A binder for this site on a CinA C-terminal domain-containing protein from a Flavobacteriales bacterium has two chemical tasks: to cover greasy side chains on the target's helices, and to satisfy the exposed backbone of a neighbouring strand, all among charged residues. Every structure and binding outcome here is a computed prediction, with no assay behind it.

Target sequence: MISVNHFVDQNLLDMIERLHDTLINNAYSISIAESCTGGFLSSCFTSRSGSSAYFKGSMVVYSDEAKIAFLDIDEKDIKNHGVASKNIVELMAKNIQKKFNTHFGLATTGYVDGISKLHKDPKKEIENYAWISLATDKFVYSKRLVLVEDRLNNIAVVSLALLELLRKEII

Starting binder: GFAEFIKVLLEEFEEIIENSSDLTDEEIQAKMLKAIREEEKEFNLNITSKQFQQLVVAIDLFVVNMDIGKKYLKELIKEAAQ

Backbone model:
């Protein structure tokens, strides 16, 4: 079990299986720019035999410097909007989509620690959040998620939410 | 009880989403968090930290897709009734 939320774990695995089949059957391709999820989301796909048919690659752009250097995000945009923002996650999704020339670009960024030492009160954990984004050929979708669980649970929630955005687009 | 509390929240979360066309995700989340606290008082409950965390997961799922959010709350209702 990758988290303590049984529903999230069950639906994450089920979603990957359904998306895997749909992506293959439609000859779709995806690429992923991961910050806060640290490669976890990419590994969910690559855990499936045959995922190379649609999974063209990903980048773990964990630091601001990595986003600038390897994902071509302008430092001014990070300064103006903050790294955990709608603007930045949408740029990450669009830019990874372009780099890998894929039908869909997926991106995650935000704060998944859930509880910092300064915010150990669970009722105050609403200050922790992440942004997810899905870039298609026509649109860029993004959503903000409120994160209050521990780190592993938050990564699983962020991953499931982004997979649901993709599912909604293609299933 | 907690099951009835979740049933009320499910209806309120659904209503919030249905009336959210002009709201940002942050505004939707704030309304849902407020609903949790107001209904906690109304039901005279003292929900645990774990229960609160589960309800925030529901908020995230509702924001992405109401159908998966509703499925999750229905599972919580089922568990609470045991």
């Amino acid at each position: 079990m990758i988290s303590v939320n049984h529903f999230v774990d069950q639906n994450l695995l089920d979603m990957i299986e359904r998306l895997h089949d749909t992506l293959i059957n439609n000859a779709y391709s995806i690429s992923i720019a991961e910050s806060c999820t640290g490669g976890f989301l990419s590994s969910c796909f690559t855990s499936r035999s045959g995922s190379s048919a649609y999974f063209k690659g990903s980048m773990v752009v964990y630091s601001d410097e990595a986003k600038i250097a390897f994902l071509d995000i302008d430092e001014k945009d990070i300064k103006n909007h903050g790294v955990a923002s709608k603007n930045i996650v949408e740029l990450m999704a669009k830019n990874i989509q372009k780099k890998f020339n894929t039908h869909f670009g997926l991106a995650t960024t935000g704060y998944v620690d859930g509880i910092s030492k300064l915010h150990k009160d669970p009722k105050k954990e609403i200050e922790n959040y992440a942004w997810i984004s899905l870039a298609t050929d026509k649109f860029v979708y993004s959503k903000r998620l409120v994160l209050v669980e521990d780190r592993l649970n938050n990564i699983a929630v962020v991953s499931l939410a982004l997979l649901e955005l993709l599912r909604k687009e293609i299933i | 009880g907690f099951a009835e509390f979740i049933k009320v929240l499910l209806e309120e979360f659904e209503e919030i989403i249905e009336n959210s066309s002009d709201l940002t995700d942050e505004e939707i989340q704030a309304k849902m968090l407020k609903a949790i606290r107001e209904e906690e008082k109304e039901f005279n409950l003292n929900i645990t930290s774990k229960q609160f965390q589960q309800l925030v997961v529901a908020i995230d799922l509702f924001v992405v897709n109401m159908d998966i959010g509703k499925k999750y709350l229905k599972e919580l209702i089922k568990e609470a009734a045991q």

Each round makes substitutions in the parent, the best design so far, and is judged against it.

## Round 1: Val56

With Val56 changed to Trp, the binder is predicted to be far inferior. Val56, in binder helix 3, rests against the target's Val146 and Val148. The Trp variant yields no reliable bound structure, so crowding by the large indole is only an inference.

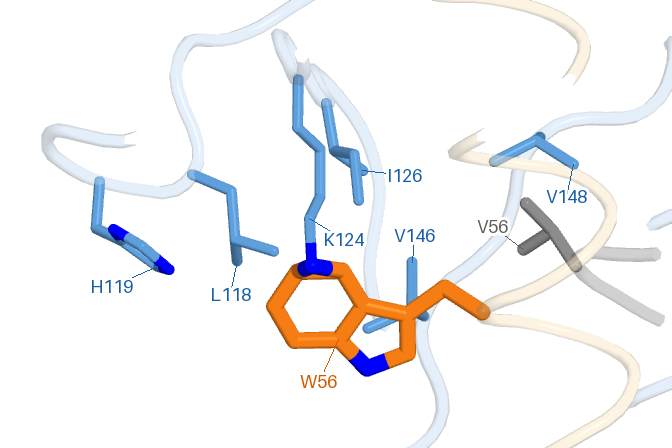
Val56 to Trp near target Val146 and Val148, with the old side chain gray, the new one orange and target residues blue. Each close-up shows one of several predicted models, with close polar atoms joined by dashes; a bond that most other predictions lack is treated as absent in the text.

## Round 2: Arg37

The predicted verdict on Arg37 to Ala is strongly destabilizing for binding. This helix 2 arginine has no consistent target contact, yet without it the complex cannot be modelled with confidence. The contacts do not explain why.

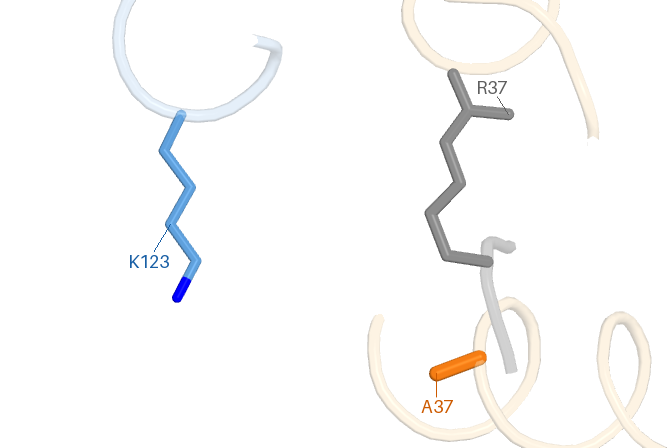
Arg37 to Ala, with target Lys123.

## Round 3: Asp60 and Leu61

The variant with Asp60 to Asn and Leu61 to Phe is expected to bind more avidly, and becomes the parent. In helix 3, Asn60 keeps the hydrogen bond to the target's Val146 backbone and the packing on Leu145, though it touches fewer neighbours. Phe61 extends leucine's contact with target Phe7 to Val8 and Leu160. Removing a charge from greasy surroundings and covering more nonpolar surface could both help, but their effects cannot be separated.

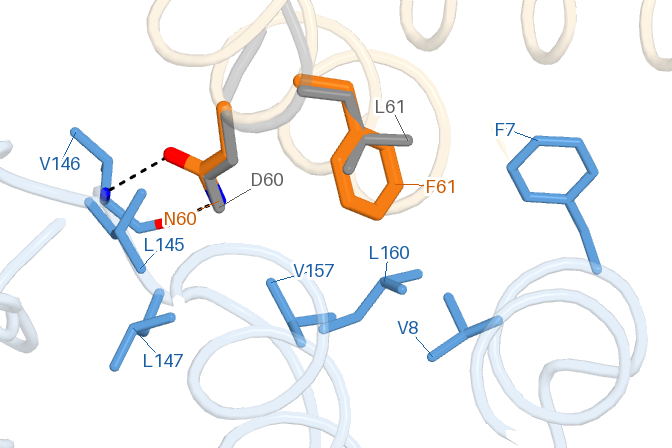
Asp60 to Asn and Leu61 to Phe, with target Phe7, Val8, Leu145, Val146 and Leu160.

## Round 4: Tyr72

With Tyr72 changed to Thr, a much poorer binder is expected. In helix 4, threonine still touches target Phe7 but loses tyrosine's hydrogen bond to Asn5. Distant contacts also rearrange, and the salt bridge from binder Glu40 to target Lys123 disappears. The short side chain probably lacks the reach this position needs.

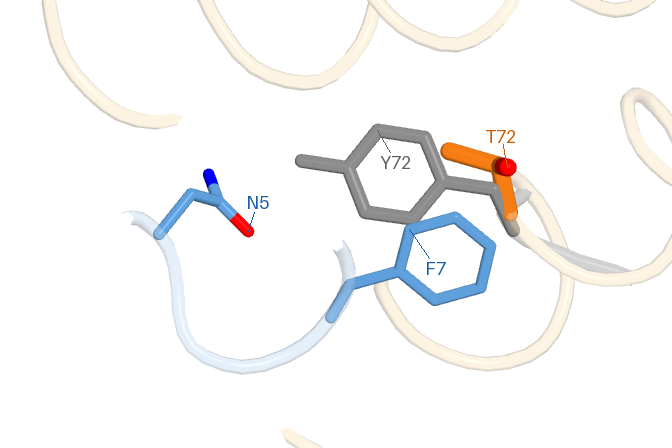
Tyr72 to Thr, with target Asn5 and Phe7.

## Round 5: Asn60 and Glu75

Asn60 to Ser with Glu75 to Arg is computed to weaken binding sharply. Ser60 retains asparagine's contacts, while Arg75 in helix 4 stays on target Phe7, adds His6 and hydrogen bonds to Gln10. Nothing here accounts for the loss: more contacts need not mean a better design.

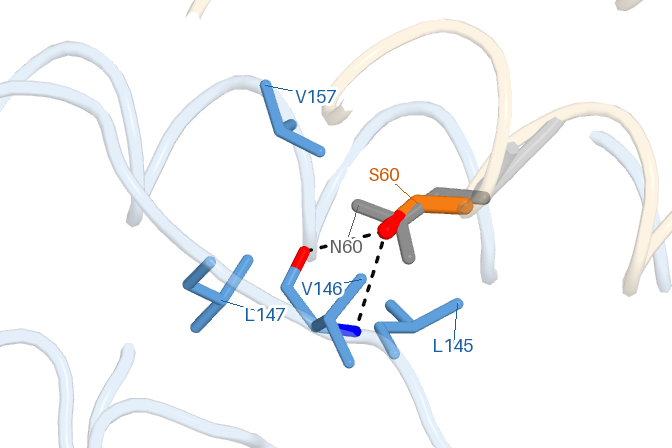
Asn60 to Ser, with target Leu145, Val146, Leu147 and Val157.

## Round 6: Ile47

The Ile47 to Trp variant is predicted to bind less avidly than the parent. From a binder loop, Ile47 packs against target Lys123 and hydrogen bonds to it through its own backbone. Trp47 holds neither contact, suggesting that its bulk unseats the loop.

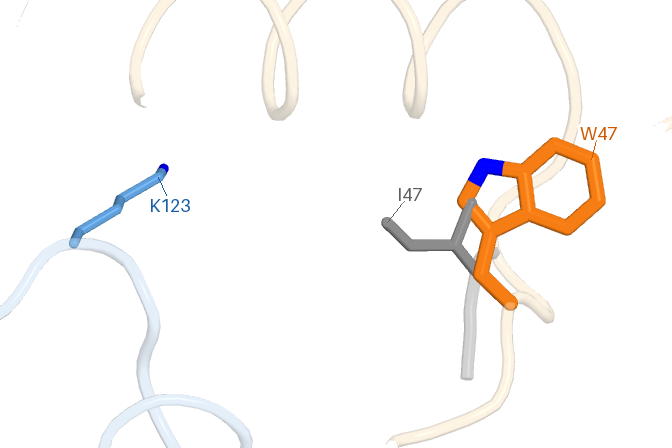
Ile47 to Trp, with target Lys123.

## Round 7: Val56 and Asn60

With Val56 to Ser and Asn60 to Phe installed, predicted binding is far weaker. Ser56 keeps target Val148 but loses Val146. Phe60 reaches Val157, but its ring cannot hydrogen bond to the Val146 backbone. The binder shifts, and its Asp25 and Gln29 release the backbone of target Arg144. Either substitution could have loosened the hold on this strand.

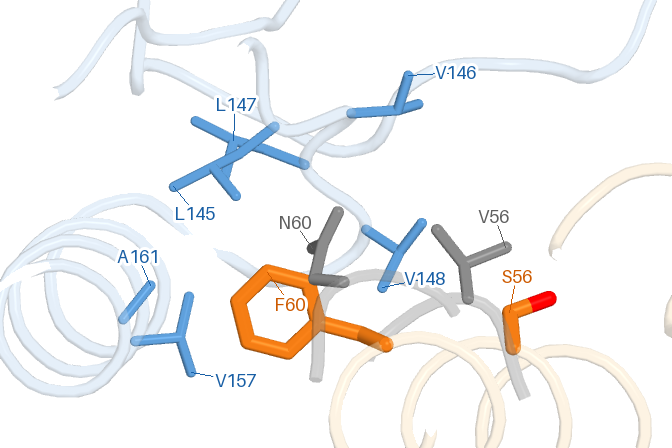
Val56 to Ser and Asn60 to Phe, with target Leu145, Val146, Val148 and Val157.

## Round 8: Ile68

Ile68 to Phe is predicted to stabilize binding, and is carried forward. Isoleucine in helix 4 touches target Phe7 and Glu164. The ring keeps both and adds Asn11, Met15 and Leu160, while binder Lys71 gains a hydrogen bond to Asn11. This lone substitution apparently fills room between the target's helices that isoleucine leaves empty.

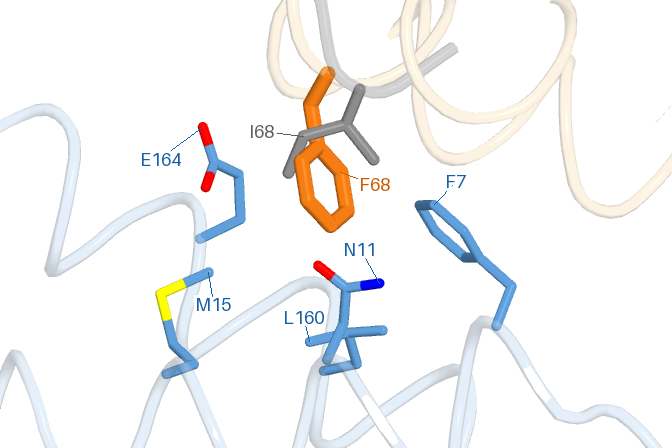
Ile68 to Phe, with target Phe7, Asn11, Met15, Leu160 and Glu164.

## Round 9: Phe68 and Glu75

The variant with Phe68 to Val and Glu75 to Met is expected to bind far less avidly. Valine gives up target Asn11, Met15 and Leu160, and binder Phe61 loses Phe7. Met75 touches Phe7 just as glutamate does. Shrinking position 68 fits the lesson of round 8, although Met75 may contribute.

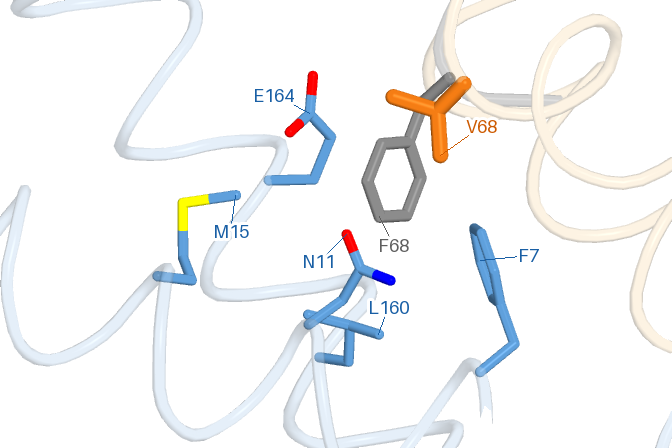
Phe68 to Val, with target Phe7, Asn11, Met15, Leu160 and Glu164.

## Round 10: Asp25 and Gln53

With Asp25 to Asn and Gln53 to Ile, the model gives a far inferior binder. Asn25, in helix 2, still bonds to the target's Arg144 backbone but leaves Lys143. Ile53, in helix 3, packs on Val148 and Glu149 without glutamine's hydrogen bond to the Val148 backbone. Losing that bond, or a negative charge beside two basic target residues, could be the cost.

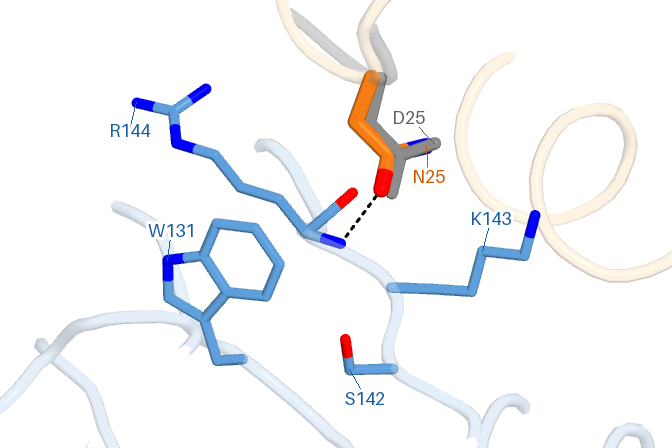
Asp25 to Asn, with target Trp131, Lys143 and Arg144.

## Round 11: Gln29 and Phe52

Gln29 to Asn with Phe52 to Tyr is computed to strengthen binding, giving a new parent. In helix 2, the shorter amide preserves hydrogen bonding to target Arg144, backbone included, and packing on Val146. Position 52, in helix 3, trades the target loop's Pro122 and Lys123 for Glu125. Binder Asp25, Leu33 and Asn60 pick up target Trp131, Val146 and Val157 respectively, while other contacts lapse. A closer fit along the strand is plausible, but neither substitution is isolated.

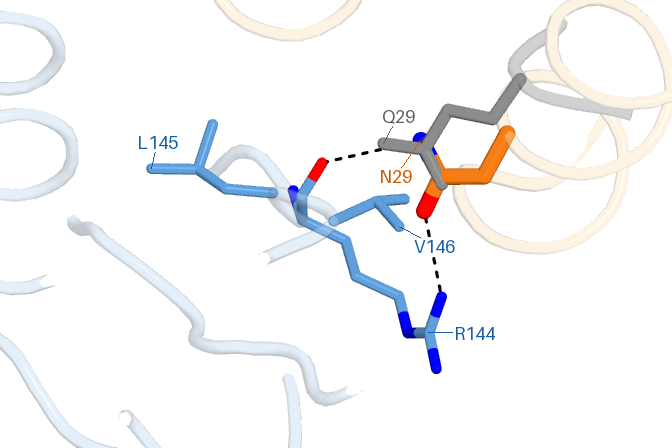
Gln29 to Asn, with target Arg144, Leu145 and Val146.

## Round 12: Tyr52 and Gln53

The variant with Tyr52 to Phe and Gln53 to Arg is predicted to bind about as well as the parent, which stays. Phe52 leaves target Glu125 for Pro122, Lys123 and Ile126. Arg53 exchanges the Val148 backbone bond for a salt bridge to Glu149, so one polar interaction may compensate for another.

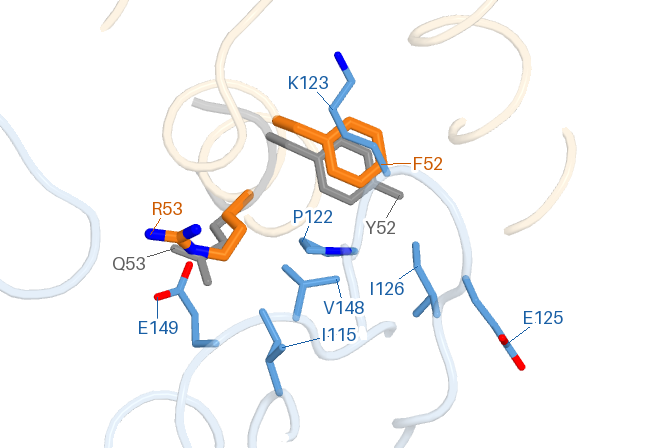
Tyr52 to Phe and Gln53 to Arg, with target Pro122, Lys123, Glu125, Ile126, Val148 and Glu149.

## Round 13: Gln53 and Tyr72

With Gln53 to Leu and Tyr72 to Phe installed, a much weaker binder is predicted. Leu53 touches target Pro122 and Val148 but offers neither a hydrogen bond nor a salt bridge. Phe72 keeps the packing on Phe7, tyrosine's only contact in this parent. With rounds 10 and 12, this suggests that position 53 prefers polarity, though the missing tyrosine hydroxyl may also matter.

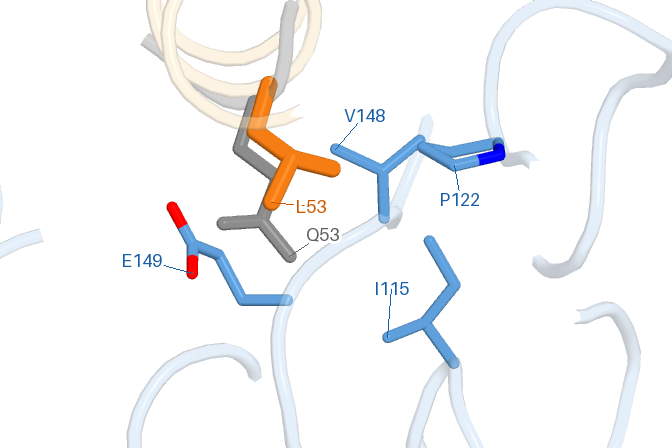
Gln53 to Leu, with target Pro122, Val148 and Glu149.

## Round 14: Asn29 and Lys71

The predicted verdict on Asn29 to Gln with Lys71 to Glu is destabilizing for binding. Gln29 makes the same contacts as asparagine, but several neighbouring gains from round 11 vanish. Glu71, in helix 4, loses the hydrogen bond to target Asn11 and only grazes Phe7. Either change may be responsible.

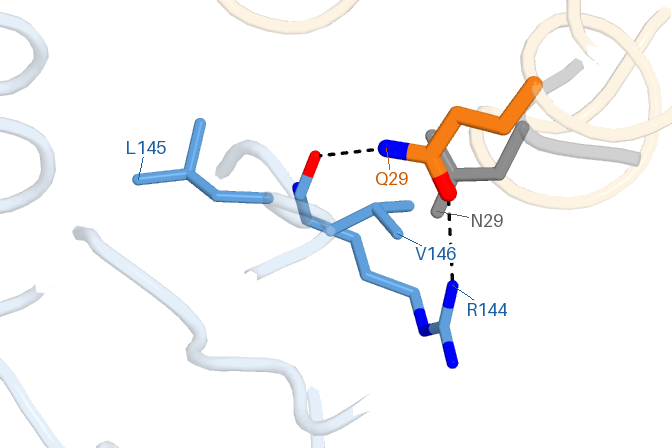
Asn29 to Gln, with target Arg144, Leu145 and Val146.

## Round 15: Lys50

The Lys50 to Arg variant is expected to bind much like the parent, and is not kept. Lysine in helix 3 merely brushes target Ser3, and arginine finds no lasting partner, as suits a peripheral position. Binder Tyr52 also leaves target Glu125, suggesting that this contact is dispensable.

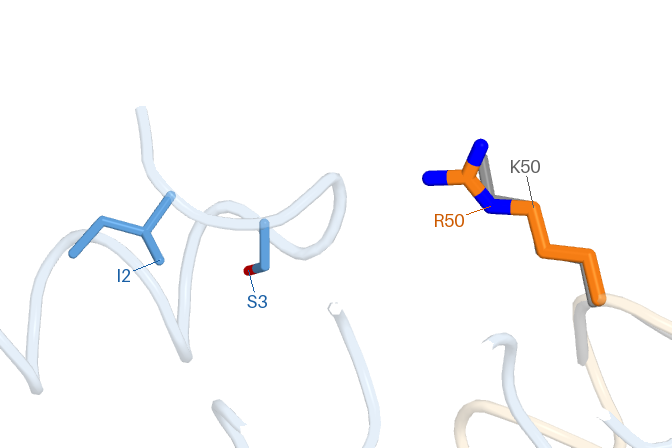
Lys50 to Arg, with target Ile2 and Ser3.

## What the target wants

The best design comes from round 11 and carries Asn29, Tyr52, Asn60, Phe61 and Phe68. It is predicted to bind far better than the start, with a confidently modelled interface.

Final binder: GFAEFIKVLLEEFEEIIENSSDLTDEEINAKMLKAIREEEKEFNLNITSKQYQQLVVAINFFVVNMDFGKKYLKELIKEAAQ

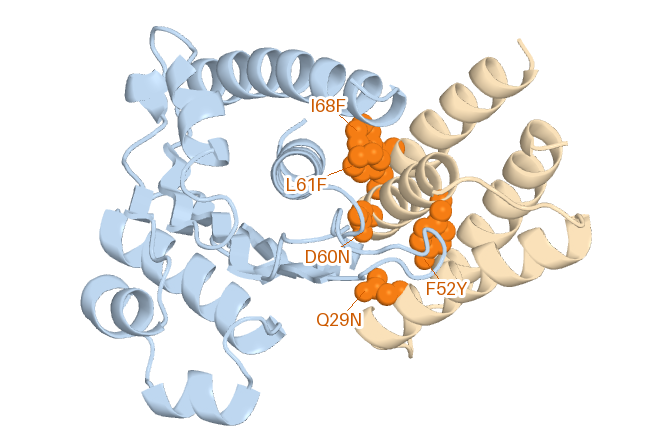
The final complex, with the target pale blue, the binder pale orange and side chains that differ from the start as orange spheres.

Against the target's helices, the predictions favor aromatic binder residues around target Phe7: Phe68 most clearly, along with Phe61 and Tyr72. Binder Lys71 and Asn65 add hydrogen bonds to target Asn11 and Glu164, while Val57 and Val64 supply compact packing.

Along the strand, they favor polar side chains that meet the target's backbone: binder Asp25 and Asn29 at Arg144, Asn60 at Val146, and Gln53 at Val148, with a small, nonpolar Val56 alongside. Arg appears tolerable at binder positions 50 and 53.

They disfavor Trp at binder positions 47 and 56, Thr at 72 and Ala at 37. Greasy side chains at 53 or 60, a smaller one at 68 and replacements for Glu75 also fare poorly, although that evidence comes from paired substitutions.